Biochemist: What is the target, and where is its site?

Structural biologist: It is a bacterial DUF6630 domain-containing protein. The site is largely acidic, spanning loops, strands and helices.

Biochemist: The target sequence is: MESPDNSPIYKIAAEISNADAKLLSEISECLLHTSNYFHNHLENYENRGMEEERDIDEIRWIGMVDSLIEHGYVCECDYKEELDEVLSCIKVLKGVRNENLPLEPDWFDEEDEITDWCETIDQNWQPQDMCIAAIDIGSDSYVMFACRRDSFKTLCEYAEEAGYRIDLACNM

The starting minibinder is: GLTEEQEELLEEMEELAEEVGYEDLSAKEQKAFKLYWAKRIGLPLPHIRRQMYFIRERLRRRR

Here is the predicted structure of the unmutated complex.
């Protein structure tokens, strides 16, 4: 790879994190020196069942996601997680806290599903031009972040360019 | 890598998921299924979530 700035993965991380310098330094290491990054974060990969350095593209995609989680921009919830846990996961995201986005428990019916809750979040975040988006990592989980609506289409296009998927959390 | 015992238990998990209709289980049952097998196999929950994703995709394709 000639320059990490040209990678769709770098562009996704930059958009989600508002160009957080420490995060982007980790992403650059992941893209330029993938083997070093893999071995320096081996426990994360092993916990996901990725113990061998086989698929460089997947290592980079998962590396981006795990770095975003570590830095507080992305959270991962079980596919069938309960409302309280989902809201706790979302409300501590830097994208939520930095934008002072509202997140009120009484918006939700706890008997609904995470896709319904995420659709409700999208509706309530319209005044702030925000939505809750998700990154597909091939896991029985939702990997979510607070997304500016004017960036959403571009993020989906970068993910597609990388060979992966970003969509609204309610559409995952 | 995985031990032979762990690989056999993962196969057993997949067979049970197919037999019980994992996608039709309640949310609490699906979560309990993953927690039970993570403990029984001795694997972290993220590993099981990755396995259940592939199992779910196979079951869905059969329809």
């Amino acid at each position: 790879m000639e320059s990490p700035d040209n990678s769709p993965i770098y562009k996704i991380a930059a958009e989600i994190s508002n160009a957080d310098a420490k995060l982007l330094s980790e992403i650059s290491e992941c893209l330029l020196h993938t083997s070093n990054y893999f071995h320096n974060h081996l426990e994360n990969y092993e916990n996901r069942g990725m113990e061998e350095e086989r698929d460089i593209d997947e290592i980079r995609w998962i590396g981006m996601v795990d770095s975003l989680i570590e830095h507080g921009y992305v959270c991962e919830c079980d596919y069938k997680e309960e409302l309280d846990e989902v809201l706790s996961c979302i409300k501590v995201l830097k994208g939520v806290r930095n934008e002072n986005l509202p997140l009120e428990p009484d918006w939700f019916d706890e008997e609904d599903e995470i896709t319904d809750w995420c659709e409700t979040i999208d509706q309530n975040w319209q005044p702030q031009d925000m939505c809750i988006a998700a990154i597909d990592i091939g896991s029985d989980s939702y990997v979510m972040f607070a997304c500016r609506r004017d960036s959403f289409k571009t993020l989906c296009e970068y993910a597609e360019e990388a060979g992966y998927r970003i969509d609204l959390a309610c559409n995952m | 890598g995985l031990t032979e015992e762990q690989e056999e238990l993962l196969e057993e998990m997949e067979e049970l998921a197919e037999e019980v209709g994992y996608e039709d289980l309640s949310a609490k049952e699906q979560k309990a299924f993953k927690l039970y097998w993570a403990k029984r196999i001795g694997l972290p929950l993220p590993h099981i979530r990755r396995q259940m994703y592939f199992i779910r995709e196979r079951l869905r394709r059969r329809r």

Structural biologist: All structures and binding effects here are predictions and may be mistaken.

Biochemist: What does Lys34Gly do, in the binder's second helix?

Structural biologist: Lys34 forms salt bridges with target Asp78 and Asp140. The mutation is predicted to be strongly deleterious, leaving no reliable pose. Glycine probably costs both charge pairing and helix stability.

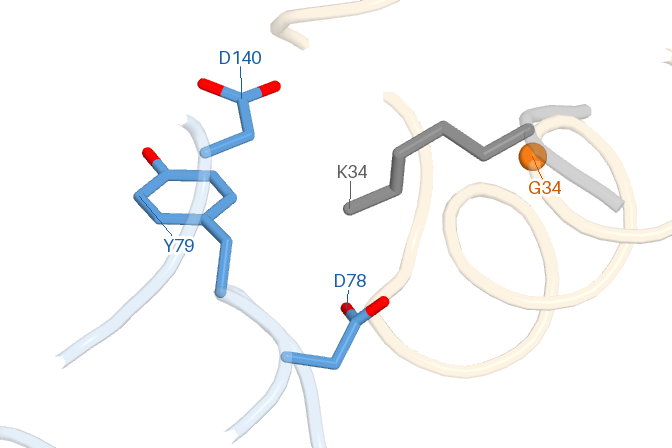
Lys34Gly near target Asp78 and Asp140, with the old side chain gray, the new orange and target residues blue. Dashes in these pictures mark polar contacts in a single prediction; the discussion ignores those that don't recur across predictions.

Biochemist: And Arg50His, in the third helix?

Structural biologist: Arg50 pairs with target Glu58. Histidine is predicted to be deleterious. It hydrogen-bonds to the target's Gly138 backbone instead, but being mostly uncharged may suit this acidic surface less well.

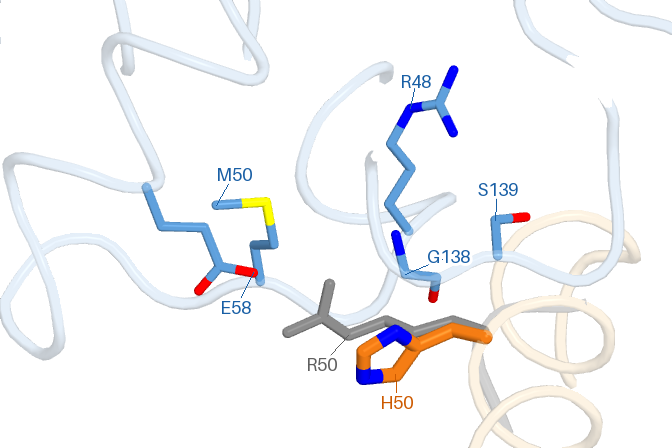
Arg50His with target Glu58 and Gly138.

Biochemist: What about Tyr22His, Pro46Tyr and Tyr53Gln together?

Structural biologist: Tyr22, in a loop, hydrogen-bonds to target Asp140. In the third helix, Pro46 rests against target Arg48, and Tyr53 against Gly138 and Ser139. The trio is predicted to be severely deleterious. No dependable pose emerges, and blame cannot be divided.

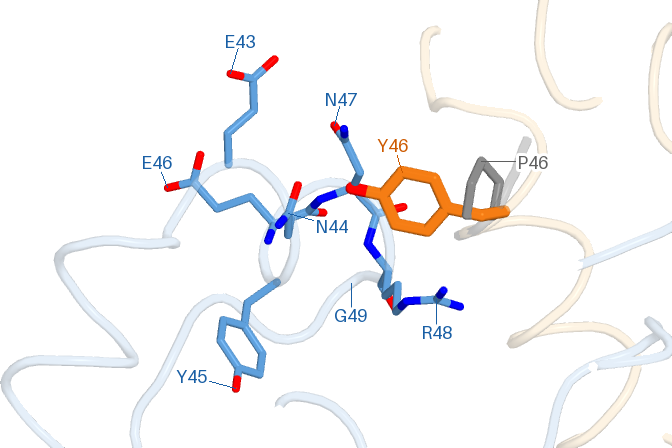
Pro46Tyr overlaid on the earlier pose, near target Asn47 and Arg48.

Biochemist: Ala27Pro with Arg56Tyr?

Structural biologist: Ala27, in the second helix, touches target Lys80. Arg56, in the third, contacts target Tyr79 and pairs with Asp140. This design is predicted to be highly deleterious, with no convincing placement. Proline could distort the helix, and tyrosine cannot form the salt bridge.

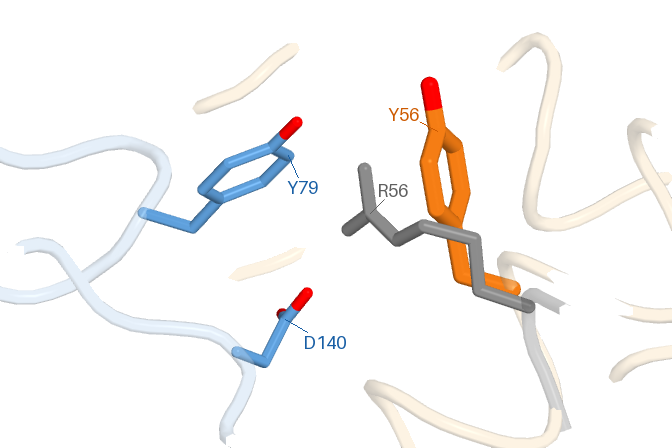
Arg56Tyr overlaid on the earlier pose, beside target Tyr79 and Asp140.

Biochemist: How do Tyr22Ser and Pro44Leu fare?

Structural biologist: Both sit in loops, Tyr22 bonding to target Asp140 and Pro44 lying against Asn47. Together they are predicted to be strongly deleterious, and the pose becomes uncertain. Serine may be too short, or leucine may loosen the loop.

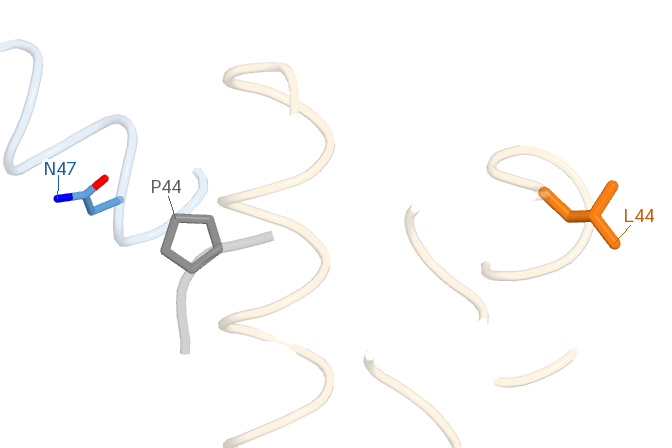
Pro44Leu overlaid on the earlier pose, by target Asn47.

Biochemist: What happens with Pro46Gly and Arg49Glu?

Structural biologist: Pro46 contacts target Arg48. Arg49, in the same helix, pairs with target Asp78 and shares a backbone hydrogen bond with Asp140. The effect is predicted to be deleterious. Gly46 only grazes the target and Glu49 has no stable contact, plausibly repelled by the aspartates. The binder shifts, gaining bonds to target Tyr79 and Lys80 but losing those from Tyr22 and Lys34 to Asp140.

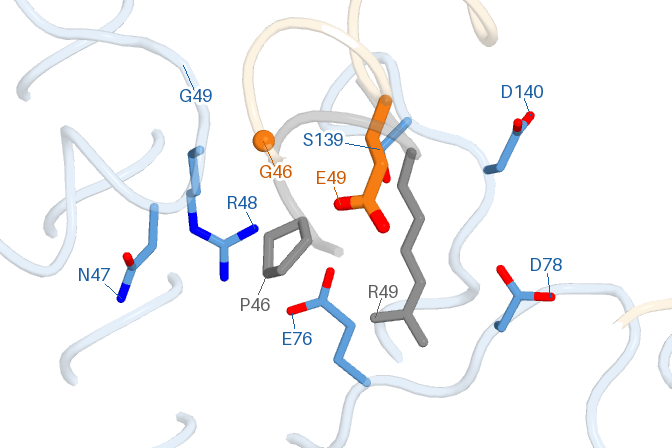
Pro46Gly and Arg49Glu with target Arg48, Asp78 and Asp140.

Biochemist: And Pro46Lys with Tyr53Trp?

Structural biologist: Pro46 meets target Arg48, while Tyr53 covers Gly138 and Ser139. The pair is predicted to be beneficial and becomes the working design. Both keep their partners, although Lys46 puts like charges close together. Tryptophan's broader ring may cover the small loop residues better, but neither mutation is tested alone.

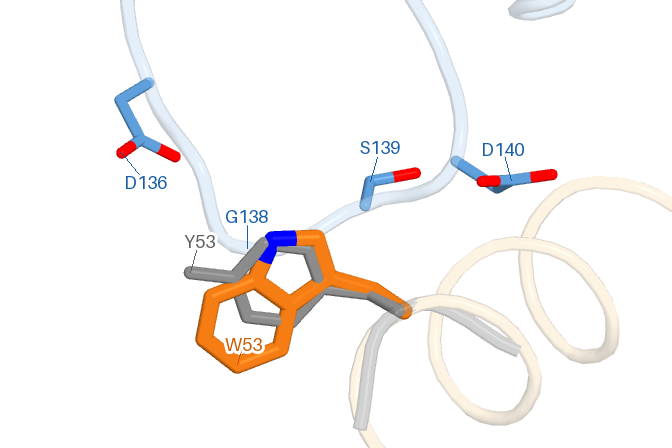
Tyr53Trp with target Gly138 and Ser139.

Biochemist: What does Arg49Tyr do to that design?

Structural biologist: Arg49 lies against target Asp78 and Asp140, forming a salt bridge with the former. Tyrosine is predicted to be beneficial, so it joins the working design. It keeps both contacts and the backbone bond to Asp140, and adds target Ser141. Ring packing apparently outweighs the lost charge pair.

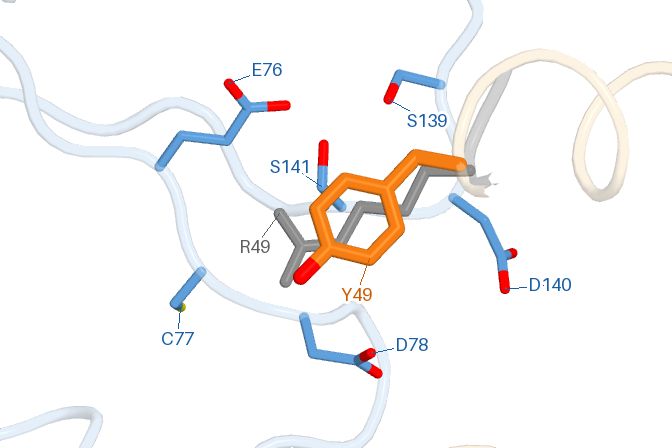
Arg49Tyr with target Asp78, Asp140 and Ser141.

Biochemist: Ala27Leu, Arg50Tyr and Arg56Tyr?

Structural biologist: Ala27 touches target Lys80, Arg50 meets Met50 and Glu58, and Arg56 meets Tyr79 and Asp140. Combining these mutations is predicted to be severely deleterious. No trustworthy pose remains, perhaps because both arginines' salt bridges go at once.

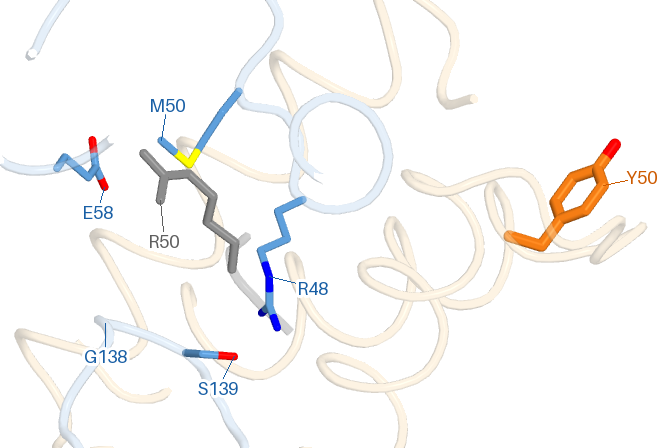
Arg50Tyr overlaid on the earlier pose, near target Met50 and Glu58.

Biochemist: What about Leu2Ile, Lys34Tyr and Arg56Tyr?

Structural biologist: Leu2, in the N-terminal loop, brushes target Glu51, while Lys34 and Arg56 both pair with Asp140. This set is predicted to be highly deleterious, without a credible pose. Removing the positive charges around that aspartate is a likely cause.

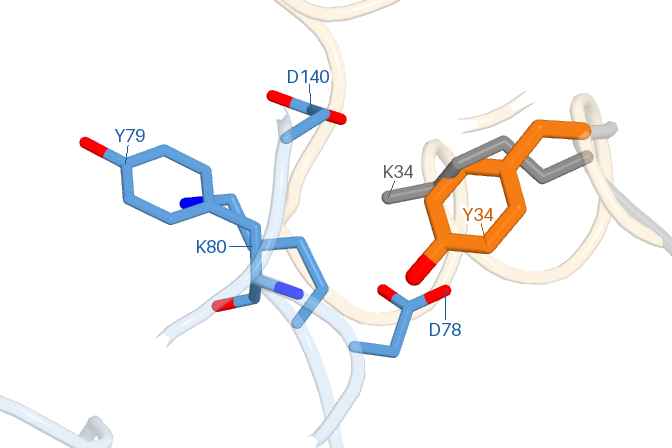
Lys34Tyr overlaid on the earlier pose, near target Asp78 and Asp140.

Biochemist: How does Lys31Arg fare, in the second helix?

Structural biologist: Lys31 touches target Asp78 and pairs with Glu81. The swap is predicted to be strongly deleterious, with no reliable placement. Since the charge is preserved, the contacts offer no explanation.

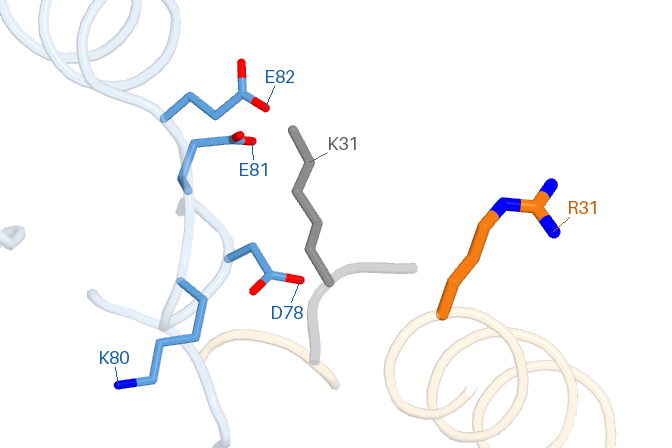
Lys31Arg overlaid on the earlier pose, near target Glu81 and Glu82.

Biochemist: And Gln30Asp with Lys46Thr?

Structural biologist: Gln30, in the second helix, leans on target Lys80, and Lys46 on Arg48. Their replacement is predicted to be deleterious. Asp30 hydrogen-bonds to target Tyr79 and Thr46 to the Asn47 backbone, but Asp30 also approaches Asp78. That repulsion may explain why binder Lys34 and Met52 lose their contacts with target Asp140.

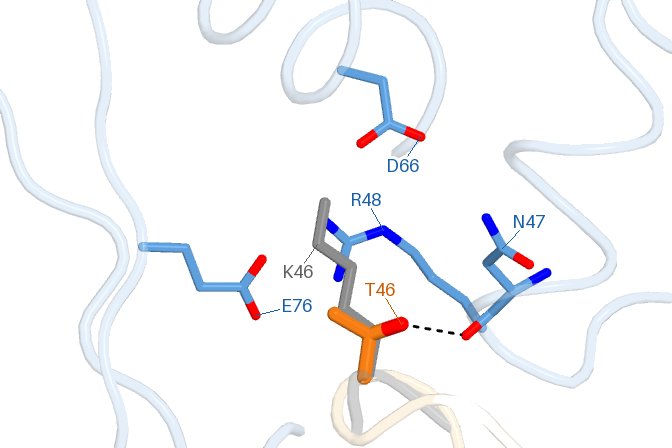
Lys46Thr with target Asn47 and Arg48.

Biochemist: What about Lys31Arg, Leu45Ile and His47Tyr?

Structural biologist: Lys31 pairs with target Glu81. In the third helix, Leu45 has no lasting contact, while His47 touches target Arg48 and Gly49 and bonds backbone to backbone with Asn47. The combination is predicted to be beneficial, and all three enter the working design.

Arg31 now pairs with target Glu82 and hydrogen-bonds to the Lys80 backbone. Tyr47 keeps the histidine's contacts and adds packing against Asn47, while Ile45 stays uninvolved. Binder Tyr49 gains contact with target Glu76 and a bond to the Asp78 backbone, though binder Gly1 releases Glu51. Given its result alone, Arg31 seems to depend on one or both companions.

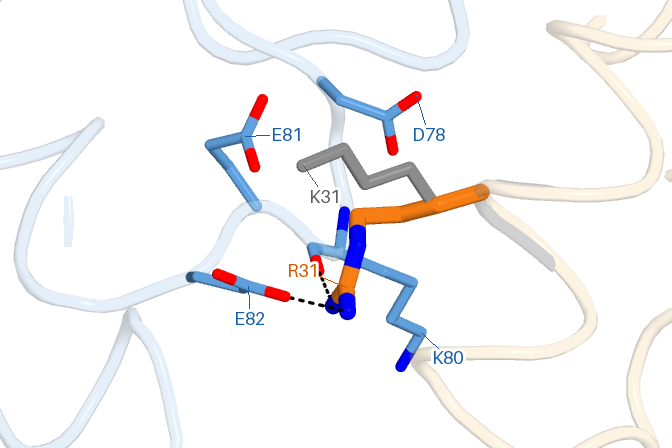
Lys31Arg with target Lys80, Glu81 and Glu82.

Biochemist: Leu2Ile with Tyr22Lys?

Structural biologist: Leu2 skims target Glu51, and Tyr22 hydrogen-bonds to Asp140. These are predicted to be deleterious. Ile2 remains marginal and Lys22 finds no steady partner. Gly1 regains its bond, but Tyr49 loses target Glu76 and Arg56 loses packing against Tyr79. Losing the tyrosine's bond seems the likelier cause.

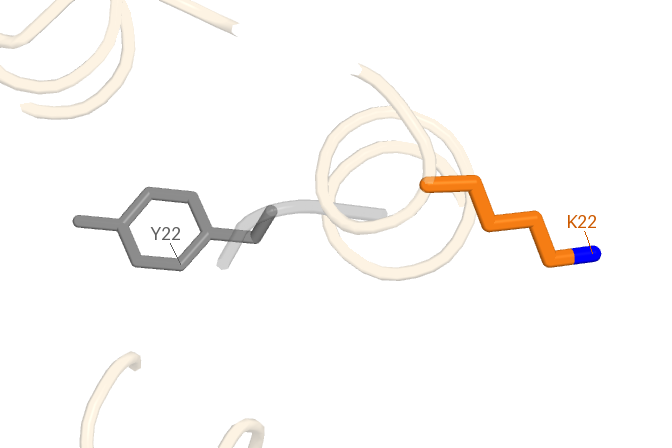
Tyr22Lys, with the old binder overlaid on the new pose and no target residue near enough to draw.

Biochemist: What do Leu2Phe and Tyr49Phe do?

Structural biologist: Leu2 hardly reaches target Glu51. Tyr49 contacts target Glu76, Asp140 and Ser141, and hydrogen-bonds to the Asp78 backbone. The change is predicted to be severely deleterious, leaving the pose unresolved. The missing hydroxyl may matter, though Phe2 could contribute.

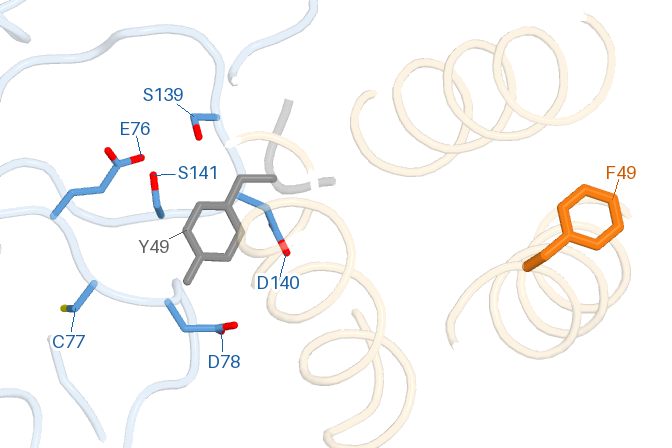
Tyr49Phe overlaid on the earlier pose, near target Glu76, Asp78 and Ser141.

Biochemist: And Arg50Lys?

Structural biologist: Arg50 touches target Met50 and pairs with Glu58. Lysine is predicted to be neutral, so the working design keeps arginine. Lys50 bonds instead to the target's Ile137 and Gly138 backbones, and binder Tyr47 loses contact with Arg48. Compared with histidine earlier, this suggests positive charge matters more than that particular salt bridge.

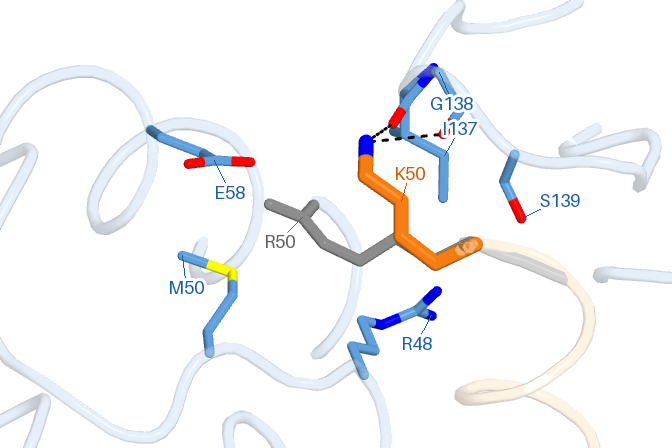
Arg50Lys with target Glu58, Ile137 and Gly138.

Biochemist: Which design is best overall?

Structural biologist: The one carrying Lys31Arg, Leu45Ile, Pro46Lys, His47Tyr, Arg49Tyr and Tyr53Trp. It is predicted to be far better than the start, with a confidently modelled interface in which Lys46 also pairs with target Glu76.

Its sequence is: GLTEEQEELLEEMEELAEEVGYEDLSAKEQRAFKLYWAKRIGLPIKYIYRQMWFIRERLRRRR

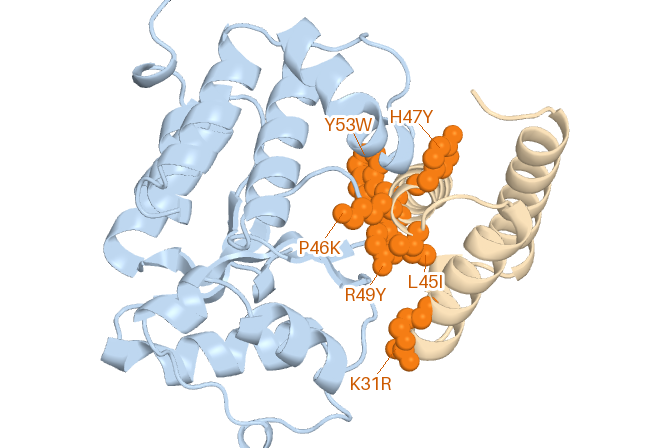
The final complex, target pale blue and binder pale orange, with changed side chains as orange spheres.

Biochemist: So what does this target want from a binder?

Structural biologist: The predictions favor surrounding target Asp78 and Asp140 with positive charges at binder positions 34 and 56 and tyrosines at 22 and 49. Position 50 suits arginine or lysine. Tyr47 against target Asn47 to Gly49, Trp53 over Gly138 and Ser139, and Lys46 near Glu76 are favored too, though each arrives in a combination. Arg31 is favored only alongside Ile45 and Tyr47.

They disfavor glycine at 34 and histidine at 50. On the weaker evidence of combined mutations, avoid acidic side chains at 30 and 49, replacing Tyr22 or Arg56, and removing Tyr49's hydroxyl.